# Substitutions in an antibody Fv directed at Sm D3

The target was small nuclear ribonucleoprotein Sm D3 from Peronosporaceae.

Target sequence: VGIPTILLHDGEGTIVSIEMKTGETYRGLLDETEDNMNCVMRDAVRTDMNGNTTQVEQVYLRGSQILFIVFPD

Starting Fv, numbered sequentially along each chain: VH: QVQLVESGGGVVQPGRSLRLSCAASGFTFSESDLHWVRQAPGKGLEWVAVIRAVYNRQSYIESVKGRFTISRDNSKNTLYLQMNSLRVEDTAVYYCALQYRSSSSGFENWGQGTLVTVSS VL: DVVMTQSPLSLAVTLGQPASISCRSTQSLQIRPGLYYLNWFQQRPGQSPRRLIYKASNRASGVPDRFSGSESGTDFTLKISRVEAEDVGLYYCMQSLKYPRTFGQGTKVEIK

Backbone model:
């Protein structure tokens, strides 16, 4: 795991970007996190590899499929 | 202490407009999602609209799209509902309801409501 | 839209006896195992609604432990283990997974 557990949980309630190993990116509110990096995002925008965006009200992302998370500030 | 206080209700004729306000305090207004929920006399609850903190995105029930506009003024900690082209079926008590940024379910706090009566 | 159907719509209960209200969703409200976007609200006569249960089974702050929520698939249940006089009122389920948010029709609880 490339991200300390404290940083992950402290990011709850902030807007983050999550890049998936499959290439798509989610940007939205980090709602819930689990120690294994599983995440629930709320009010997210999914961007595919072609740059097409889709609104995603809620999504569960598996930690095993996350490449990295970009925290603001 | 969280407070939500609705105002602006009244009696109006069909086709007219009203603007509802919800004055808020006791929480970080700009980071919260804010909802309007209505209840026609003797009837059940009906969700009407939300304005989300994230990008001020809005959603509405179908029956009010194009007629109602939800908005917020973060400098005044006030939520608004502009209701145009009012119909008799819009008659209801209108509540504002809070969803904290940290809450995935929401509706932790409700105001006391303001009555809108649309009649000819 | 997600349709929420409550039953019964009216319930008369003897003081001190249990009450049970059902709510069924036309779509799954589960985003992951153990996480259900179903909420219960109480509206006492003449008052605003208040939240009783969120995420199907979590009691909101200040809600007595005689209230509990459970789920089985798309079926959700609110139970009051021992009904008190102050429990008279309307009860609504609401799904919070999708917009538009949708409520059940409501269940009126009365003391007989």
């Amino acid at each position: 795991v490339g991200i300390p557990t404290i940083l992950l949980h402290d990011g709850e309630g902030t807007i983050v970007s999550i890049e998936m190993k499959t290439g798509e990116t989610y940007r939205g509110l980090l709602d819930e996190t689990e120690d294994n990096m599983n995440c629930v995002m709320r009010d997210a925008v999914r961007t595919d590899m072609n740059g097409n965006t889709t609104q995603v009200e809620q999504v569960y992302l598996r930690g095993s499929q996350i490449l990295f998370i970009v925290f603001p500030d | 202490q969280v407070q939500l206080v609705e105002s602006g209700g009244g009696v109006v004729q069909p086709g007219r407009s009203l603007r509802l306000s919800c004055a808020a305090s006791g929480f970080t207004f700009s980071e919260s999602d804010l909802h309007w929920v209505r209840q026609a006399p003797g009837k059940g609850l009906e969700w009407v609209a939300v304005i989300r903190a994230v990008y001020n995105r809005q959603s509405y029930i179908e029956s009010v799209k194009g007629r109602f506009t939800i908005s917020r003024d973060n400098s005044k900690n006030t939520l608004y509902l502009q209701m145009n082209s009012l119909r008799v079926e819009d008659t209801a008590v209108y509540y504002c309801a809070l969803q904290y940024r940290s809450s995935s379910s929401g509706f932790e706090n409700w105001g006391q409501g303001t009555l809108v009566t649309v009649s000819s | 839209d997600v349709v929420m159907t409550q039953s019964p719509l009216s319930l008369a209960v003897t003081l001190g006896q249990p009450a049970s209200i059902s709510c069924r969703s036309t779509q799954s409200l589960q985003i992951r195992p153990g996480l259900y976007y179903l909420n219960w609200f109480q509206q006492r006569p003449g008052q605003s609604p208040r939240r009783l249960i969120y995420k199907a089974s979590n009691r909101a702050s200040g809600v007595p432990d005689r209230f509990s929520g459970s789920e089985s698939g798309t079926d959700f249940t609110l139970k009051i283990s021992r009904v008190e006089a102050e429990d008279v009122g309307l009860y609504y389920c609401m799904q919070s997974l999708k917009y538009p948010r949708t409520f059940g029709q409501g269940t009126k609880v009365e003391i007989k």

None of these binders was made or assayed; all structures and effects on binding are predictions.

## Trial 1

Phenylalanine was put in place of VH Ala53, which had no stable target contact. Predicted binding was stronger, and the variant became the incumbent, the basis for further substitutions. The ring rested on target Leu29, probably covering hydrophobic surface beyond alanine's reach.

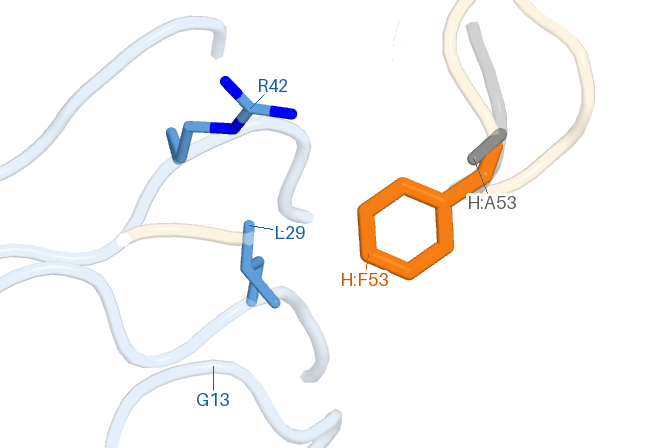
VH Ala53 (gray) to phenylalanine (orange), with target Gly13, Leu29 and Arg42 (blue). The close-ups each come from a single predicted structure, whose polar contacts are dashed; the text follows the consensus of the predictions, so the two can differ.

## Trial 2

Histidine went in place of VH Ser102, which touched target Asp31. Leucine in place of VL Ile31 and phenylalanine in place of VL Leu97 altered two contacts with target Gln58. The set was predicted to strengthen binding and was kept.

VL Leu31 lay against target Val40, Gln58, Val59 and Tyr60, and VL Phe97 added packing to its backbone hydrogen bond with Gln58. VH His102 made only glancing contact. Fuller coverage of this strand may explain the gain, though no substitution was isolated.

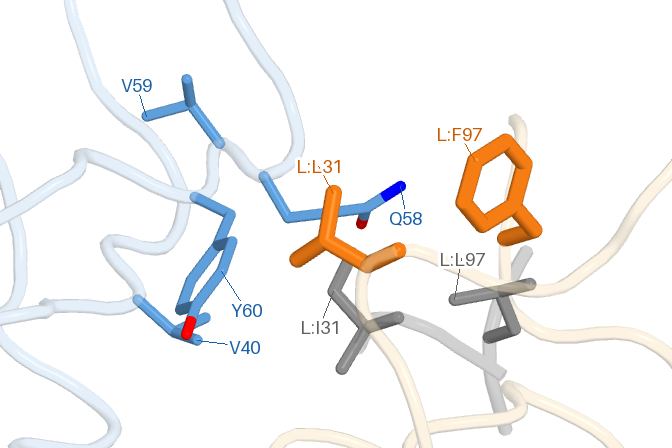
VL Ile31 to leucine and Leu97 to phenylalanine, with target Val40, Gln58, Val59 and Tyr60.

## Trial 3

This trial put tyrosine in place of VL Arg32, which formed salt bridges with target Glu32 and Glu34, and leucine in place of VL Phe97, which contacted target Gln58. Predicted binding was far weaker, and the incumbent stood. The Fv adopted a different pose, with VL Leu97 against target Leu29, perhaps because a charged anchor was gone.

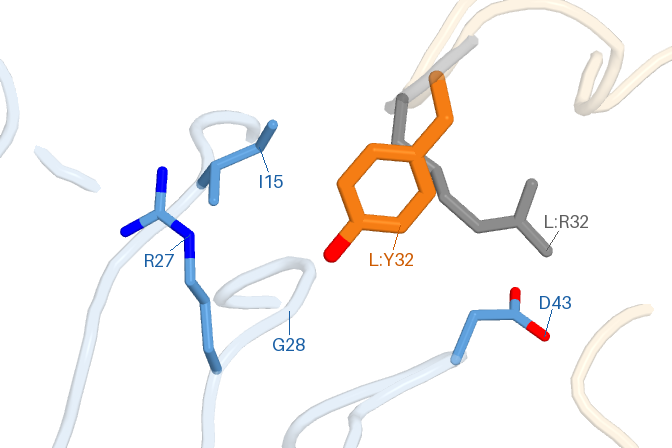
VL Arg32 to tyrosine, with target Ile15 and Asp43, the incumbent overlaid on the variant's pose.

## Trial 4

Tryptophan went in place of VH Tyr55, which rested on target Val45. Aspartate in place of VH Ser105 and asparagine in place of VL Ser96 changed residues with little or no contact. Expected affinity was about the same, and none was kept. VH Trp55 added packing against target Arg27 and a hydrogen bond to the Asp43 backbone; the contacts did not explain the lack of gain.

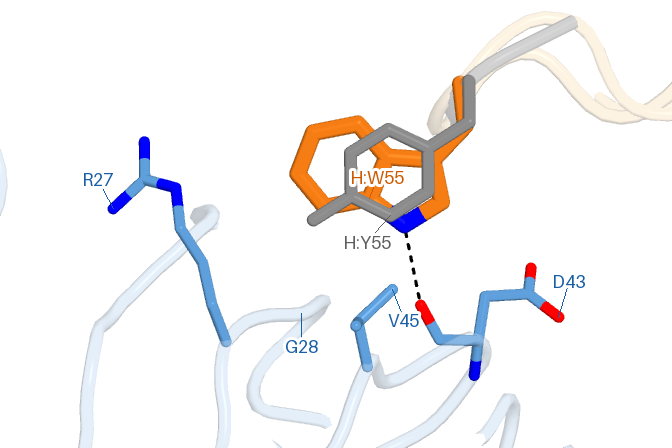
VH Tyr55 to tryptophan, with target Arg27, Asp43 and Val45.

## Trial 5

VH received serine in place of Arg52, tryptophan in place of Tyr55, isoleucine in place of Gln58 and glycine in place of Ser103. The arginine had paired with target Asp43 and the tyrosine had touched target Val45; the others made little or no contact. Together they were expected to enhance affinity, and all were carried forward.

VH Trp55 repeated its trial 4 contacts, VH Arg57 took over the Asp43 salt bridge, and the VH Gly103 backbone hydrogen-bonded to target Asp31. Glycine's flexibility may have helped, but credit could not be divided.

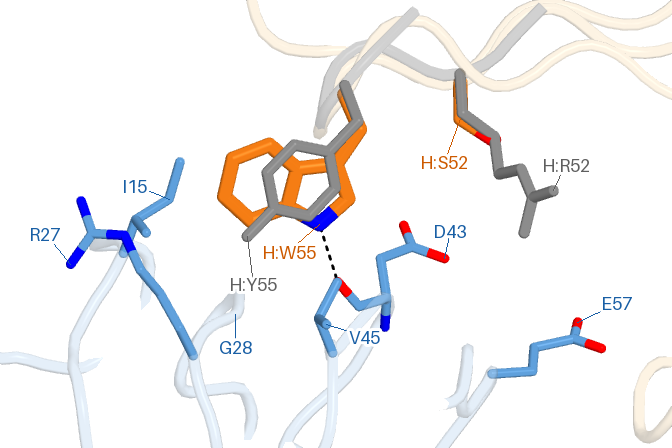
VH Tyr55 to tryptophan and Arg52 to serine, with target Arg27, Asp43 and Val45.

## Trial 6

Serine went in place of VH Tyr100, whose backbone bonded to target Arg42. Beside target Gln58, VL received isoleucine in place of Ser96 and leucine in place of Phe97. Predicted binding hardly changed, so the incumbent remained. Backbone hydrogen bonds from VH 100 and VL 97 disappeared, possibly offset by new bonds to target Asp31 and Glu57.

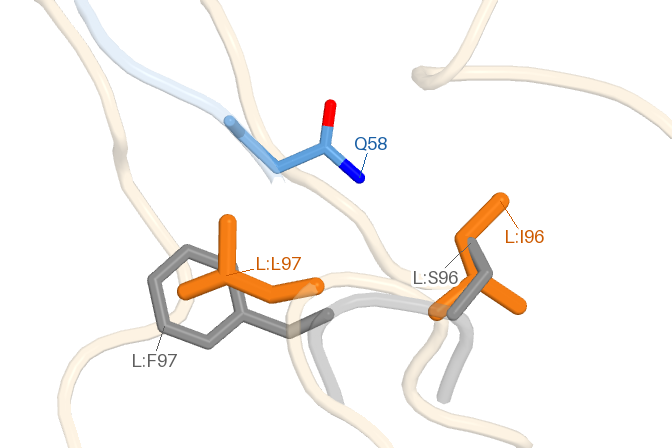
VL Phe97 to leucine and Ser96 to isoleucine, with target Gln58.

## Trial 7

Three starting residues returned: alanine in place of VH Phe53, serine in place of VH His102 and leucine in place of VL Phe97. The phenylalanines had covered target Leu29 and Gln58, and the histidine target Glu12, Gly13 and Asp31. The reversion was predicted to weaken binding and was dropped. New hydrogen bonds to target Asp43 apparently could not make up for the packing of three rings.

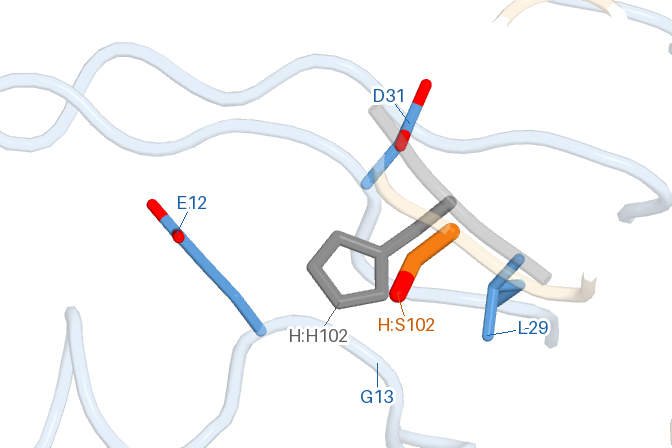
VH His102 to serine, with target Glu12, Gly13, Leu29 and Asp31.

## Trial 8

Tryptophan was tried in place of VL Arg32, the partner of target Glu32, Glu34 and Tyr60. Predicted binding was weaker, and arginine stayed. The indole packed against target Tyr60 and Arg62 and hydrogen-bonded to the former, but both salt bridges vanished. Charge seemed to matter more than aromatic surface beside this acidic pair.

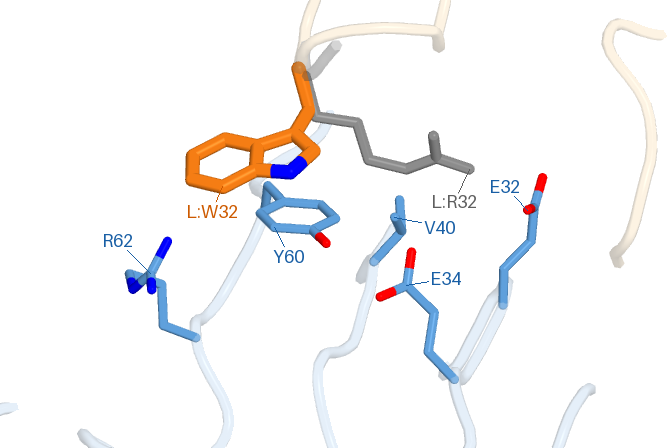
VL Arg32 to tryptophan, with target Glu32, Glu34, Tyr60 and Arg62.

## Trial 9

Lysine in place of VH Phe53 and histidine in place of VH Val54 changed residues lying on target Leu29, Ile15 and Asp43. Lysine also went in place of VL Ser96, which grazed target Glu57 and Gln58. The set was expected to reduce affinity sharply and was rejected. No reliable pose emerged, though polar side chains plausibly suited the hydrophobic Ile15 and Leu29 poorly.

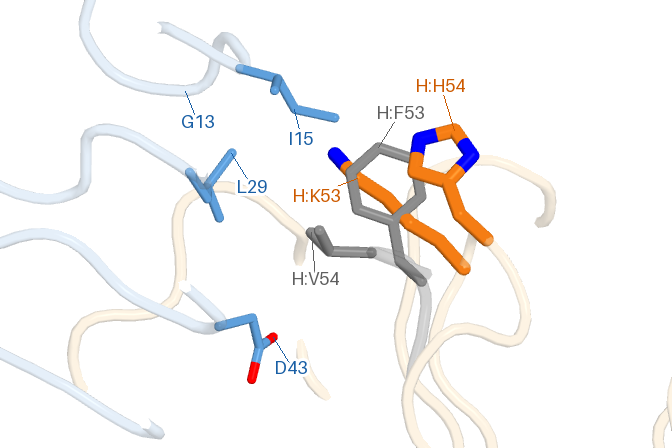
VH Phe53 to lysine and Val54 to histidine, overlaid on the incumbent's pose, with target Ile15, Leu29 and Asp43.

## Trial 10

The sole substitution was asparagine in place of VL Tyr37, which leaned on target Gln58. Predicted binding was much weaker, leaving the incumbent unchanged. Asparagine hydrogen-bonded to Gln58, but packing there by both VL 37 and VL Phe97 was lost. The tyrosine probably supported a snug fit around the glutamine that a small amide could not.

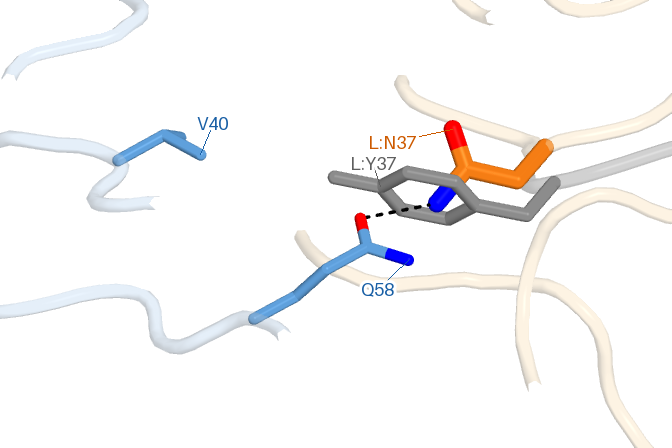
VL Tyr37 to asparagine, with target Val40 and Gln58.

## Trial 11

This variant carried glutamate in place of VH Trp55, leucine in place of VH Arg101 and valine in place of VL Leu31. On the target, the tryptophan had contacted Arg27, Asp43 and Val45, the arginine Gly13 and Arg42, and the VL leucine the patch around Val40. The changes were predicted to weaken binding and were discarded. VH Glu55 only brushed target Val45, and VL Val31 fell short of target Val59 and Tyr60, suggesting a cost from lost packing.

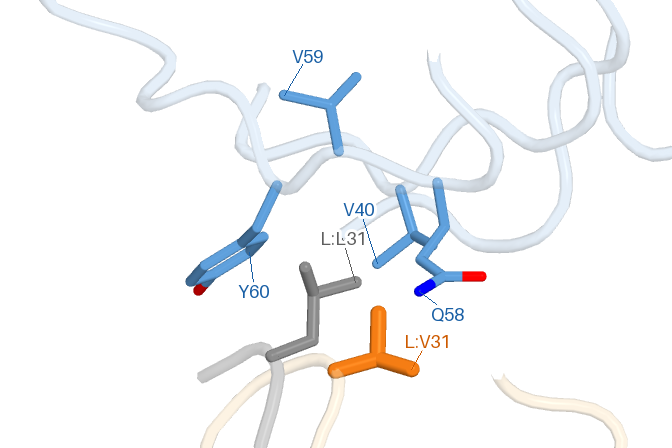
VL Leu31 to valine, with target Val40, Gln58, Val59 and Tyr60.

## Trial 12

VH took lysine in place of Arg57, which engaged target Asp43, Ala44 and Gln55, and isoleucine in place of the peripheral Gln99. VL took glutamate in place of Tyr37 and arginine in place of Lys55, the partners of target Gln58 and Glu32 respectively. A large reduction in affinity was expected, and the incumbent held.

VL Glu37 and Arg55 formed salt bridges with target Arg42 and Asp31, but the latter also approached the like-charged Arg42. VH Lys57 lost arginine's hydrogen-bond network. Either drawback, or the missing tyrosine ring, could have contributed.

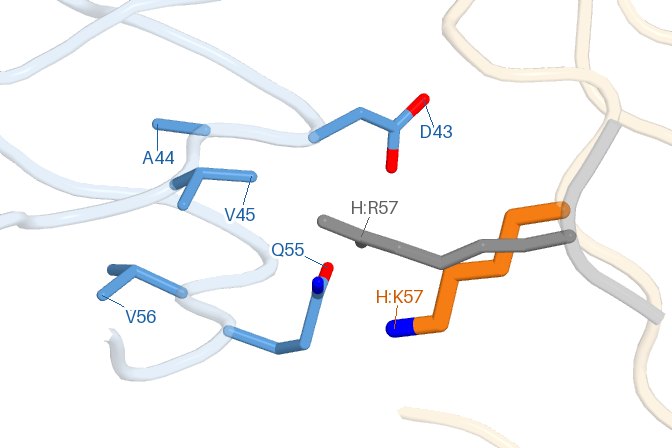
VH Arg57 to lysine, with target Asp43, Ala44 and Gln55.

## Trial 13

Histidine went in place of VH Ser52, which grazed target Asp43, and asparagine in place of VL Ser96, which grazed target Glu57 and Gln58. Predicted binding was stronger, making this the incumbent. VH His52 packed against target Asp43 and hydrogen-bonded to both it and Arg42, while VL Asn96 stayed marginal. Imidazole can donate and accept hydrogen bonds, which may suit these oppositely charged neighbors, although the substitutions were not separated.

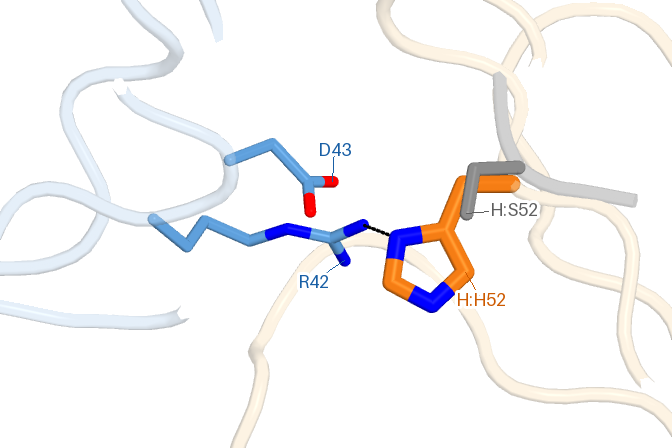
VH Ser52 to histidine, with target Arg42 and Asp43.

## Trial 14

Proline in place of VL Arg32, which paired with target Glu32 and Glu34, accompanied leucine in place of VL Phe97, which covered target Gln58. The pair was predicted to weaken binding greatly and was not adopted. Proline still touched target Tyr60, but the salt bridges and the ring's packing were gone. VL Leu31 also left target Val40 and Val59, perhaps because proline distorted the loop.

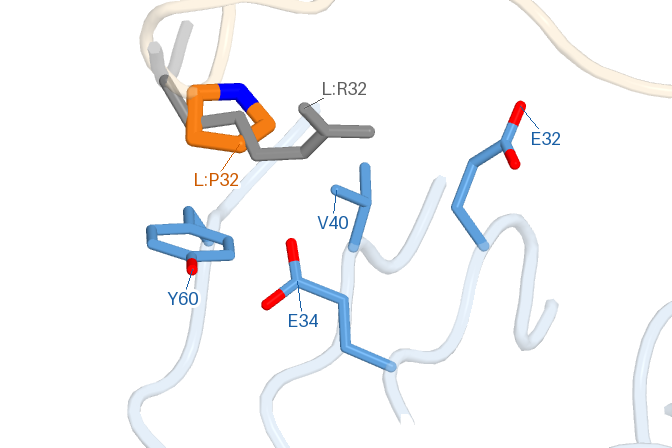
VL Arg32 to proline, with target Glu32, Glu34, Val40 and Tyr60.

## Trial 15

Tryptophan was placed alone in place of VH His52, which bridged target Arg42 and Asp43. It was expected to reduce affinity, so histidine was retained. Tryptophan held Asp43 but not Arg42, and VH Val54, Trp55 and Arg57 each lost some packing, suggesting that the larger ring crowded the loop.

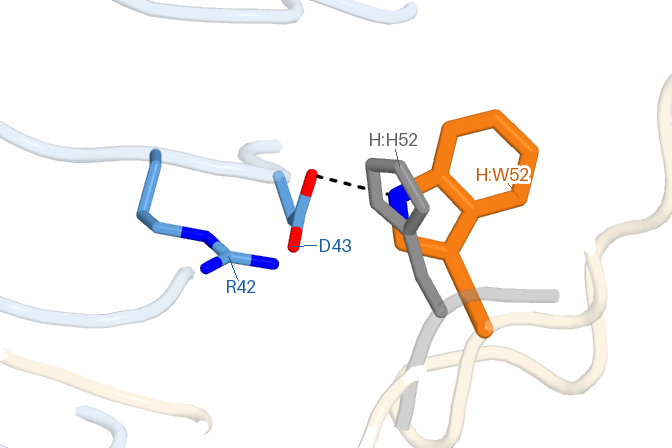
VH His52 to tryptophan, with target Arg42 and Asp43.

## Trial 16

Lysine went in place of VH His52, beside target Arg42 and Asp43, and isoleucine in place of VL Leu31, on the target's Val40 patch. Glutamate in place of VL Gln30 and threonine in place of VL Asn58 changed residues without stable contacts. Predicted binding was far weaker, and none was kept.

VH Lys52 formed a salt bridge with target Asp43 but no bond to Arg42, which also lost its pairing with VH Asp33. VL Ile31 missed target Val59 and Tyr60. Losses at both sites may have added up.

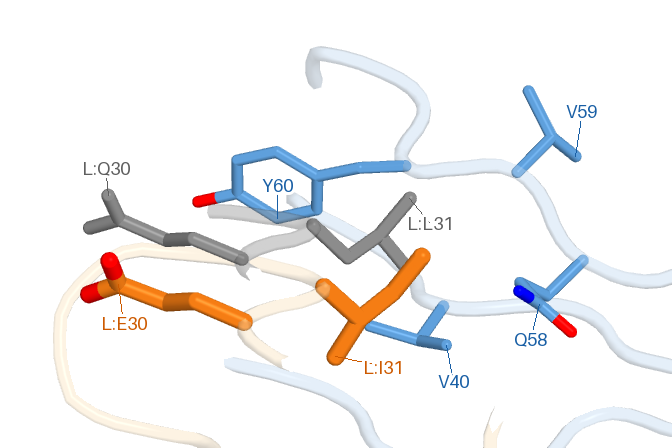
VL Leu31 to isoleucine and Gln30 to glutamate, with target Val40, Gln58, Val59 and Tyr60.

## Trial 17

Isoleucine went in place of VH Arg57, which bonded to target Asp43, Ala44 and Val56. VL received phenylalanine in place of Leu31, on the target's Val40 patch, and serine in place of Tyr99, on target Glu57. The variant was predicted to bind more weakly and was set aside.

VH Ile57 preserved packing without the polar bonds, and VL Phe31 missed target Gln58 and Val59. New hydrogen bonds to target Glu57, including one from VL Ser99, apparently did not compensate.

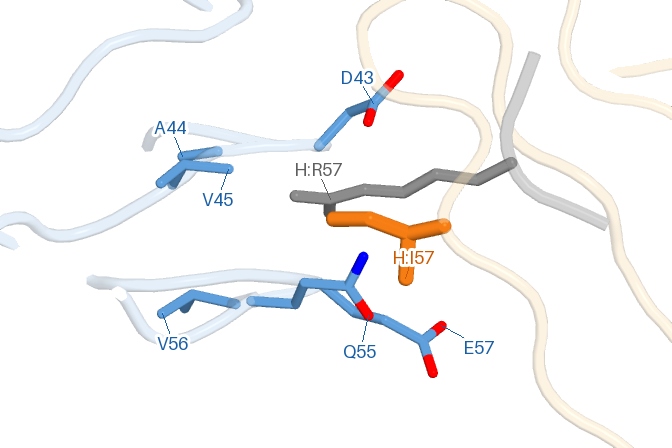
VH Arg57 to isoleucine, with target Asp43, Ala44, Gln55 and Val56.

## What the predictions favored

The best design came from trial 13, with far stronger predicted binding than the start. It had acquired VH His52, Phe53, Trp55, Ile58, His102 and Gly103, and VL Leu31, Asn96 and Phe97.

Final sequence: VH: QVQLVESGGGVVQPGRSLRLSCAASGFTFSESDLHWVRQAPGKGLEWVAVIHFVWNRISYIESVKGRFTISRDNSKNTLYLQMNSLRVEDTAVYYCALQYRHGSSGFENWGQGTLVTVSS VL: DVVMTQSPLSLAVTLGQPASISCRSTQSLQLRPGLYYLNWFQQRPGQSPRRLIYKASNRASGVPDRFSGSESGTDFTLKISRVEAEDVGLYYCMQNFKYPRTFGQGTKVEIK

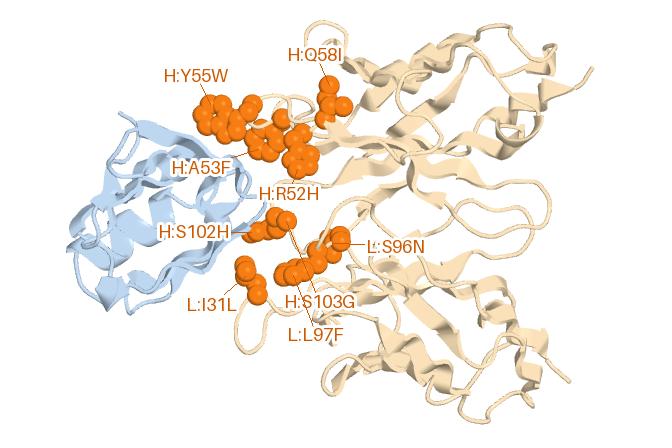
The final complex, with the target pale blue, the binder pale orange and substituted side chains as orange spheres.

In VH, the predictions favored hydrophobic side chains at 53 to 55 over target Ile15 and Leu29, with Phe53 supported by a single substitution. Around target Arg42 and Asp43, they favored a compact hydrogen-bonding histidine at VH 52 and, less directly, arginine at VH 57. VH His102 and Gly103 bonded to target Asp31, although neither was tested alone.

In VL, they favored positively charged Arg32 beside target Glu32 and Glu34, and aromatic Tyr37 against target Gln58. Leucine at VL 31 appeared to suit the target's Val40 and Tyr60 patch, whereas the case for VL Phe97 was less certain.

The changes to avoid, by these predictions, were removing the charge at VL 32, crowding VH 52 with tryptophan, placing charges in the hydrophobic VH stretch, and trading aromatic packing for a small polar side chain at VL 37.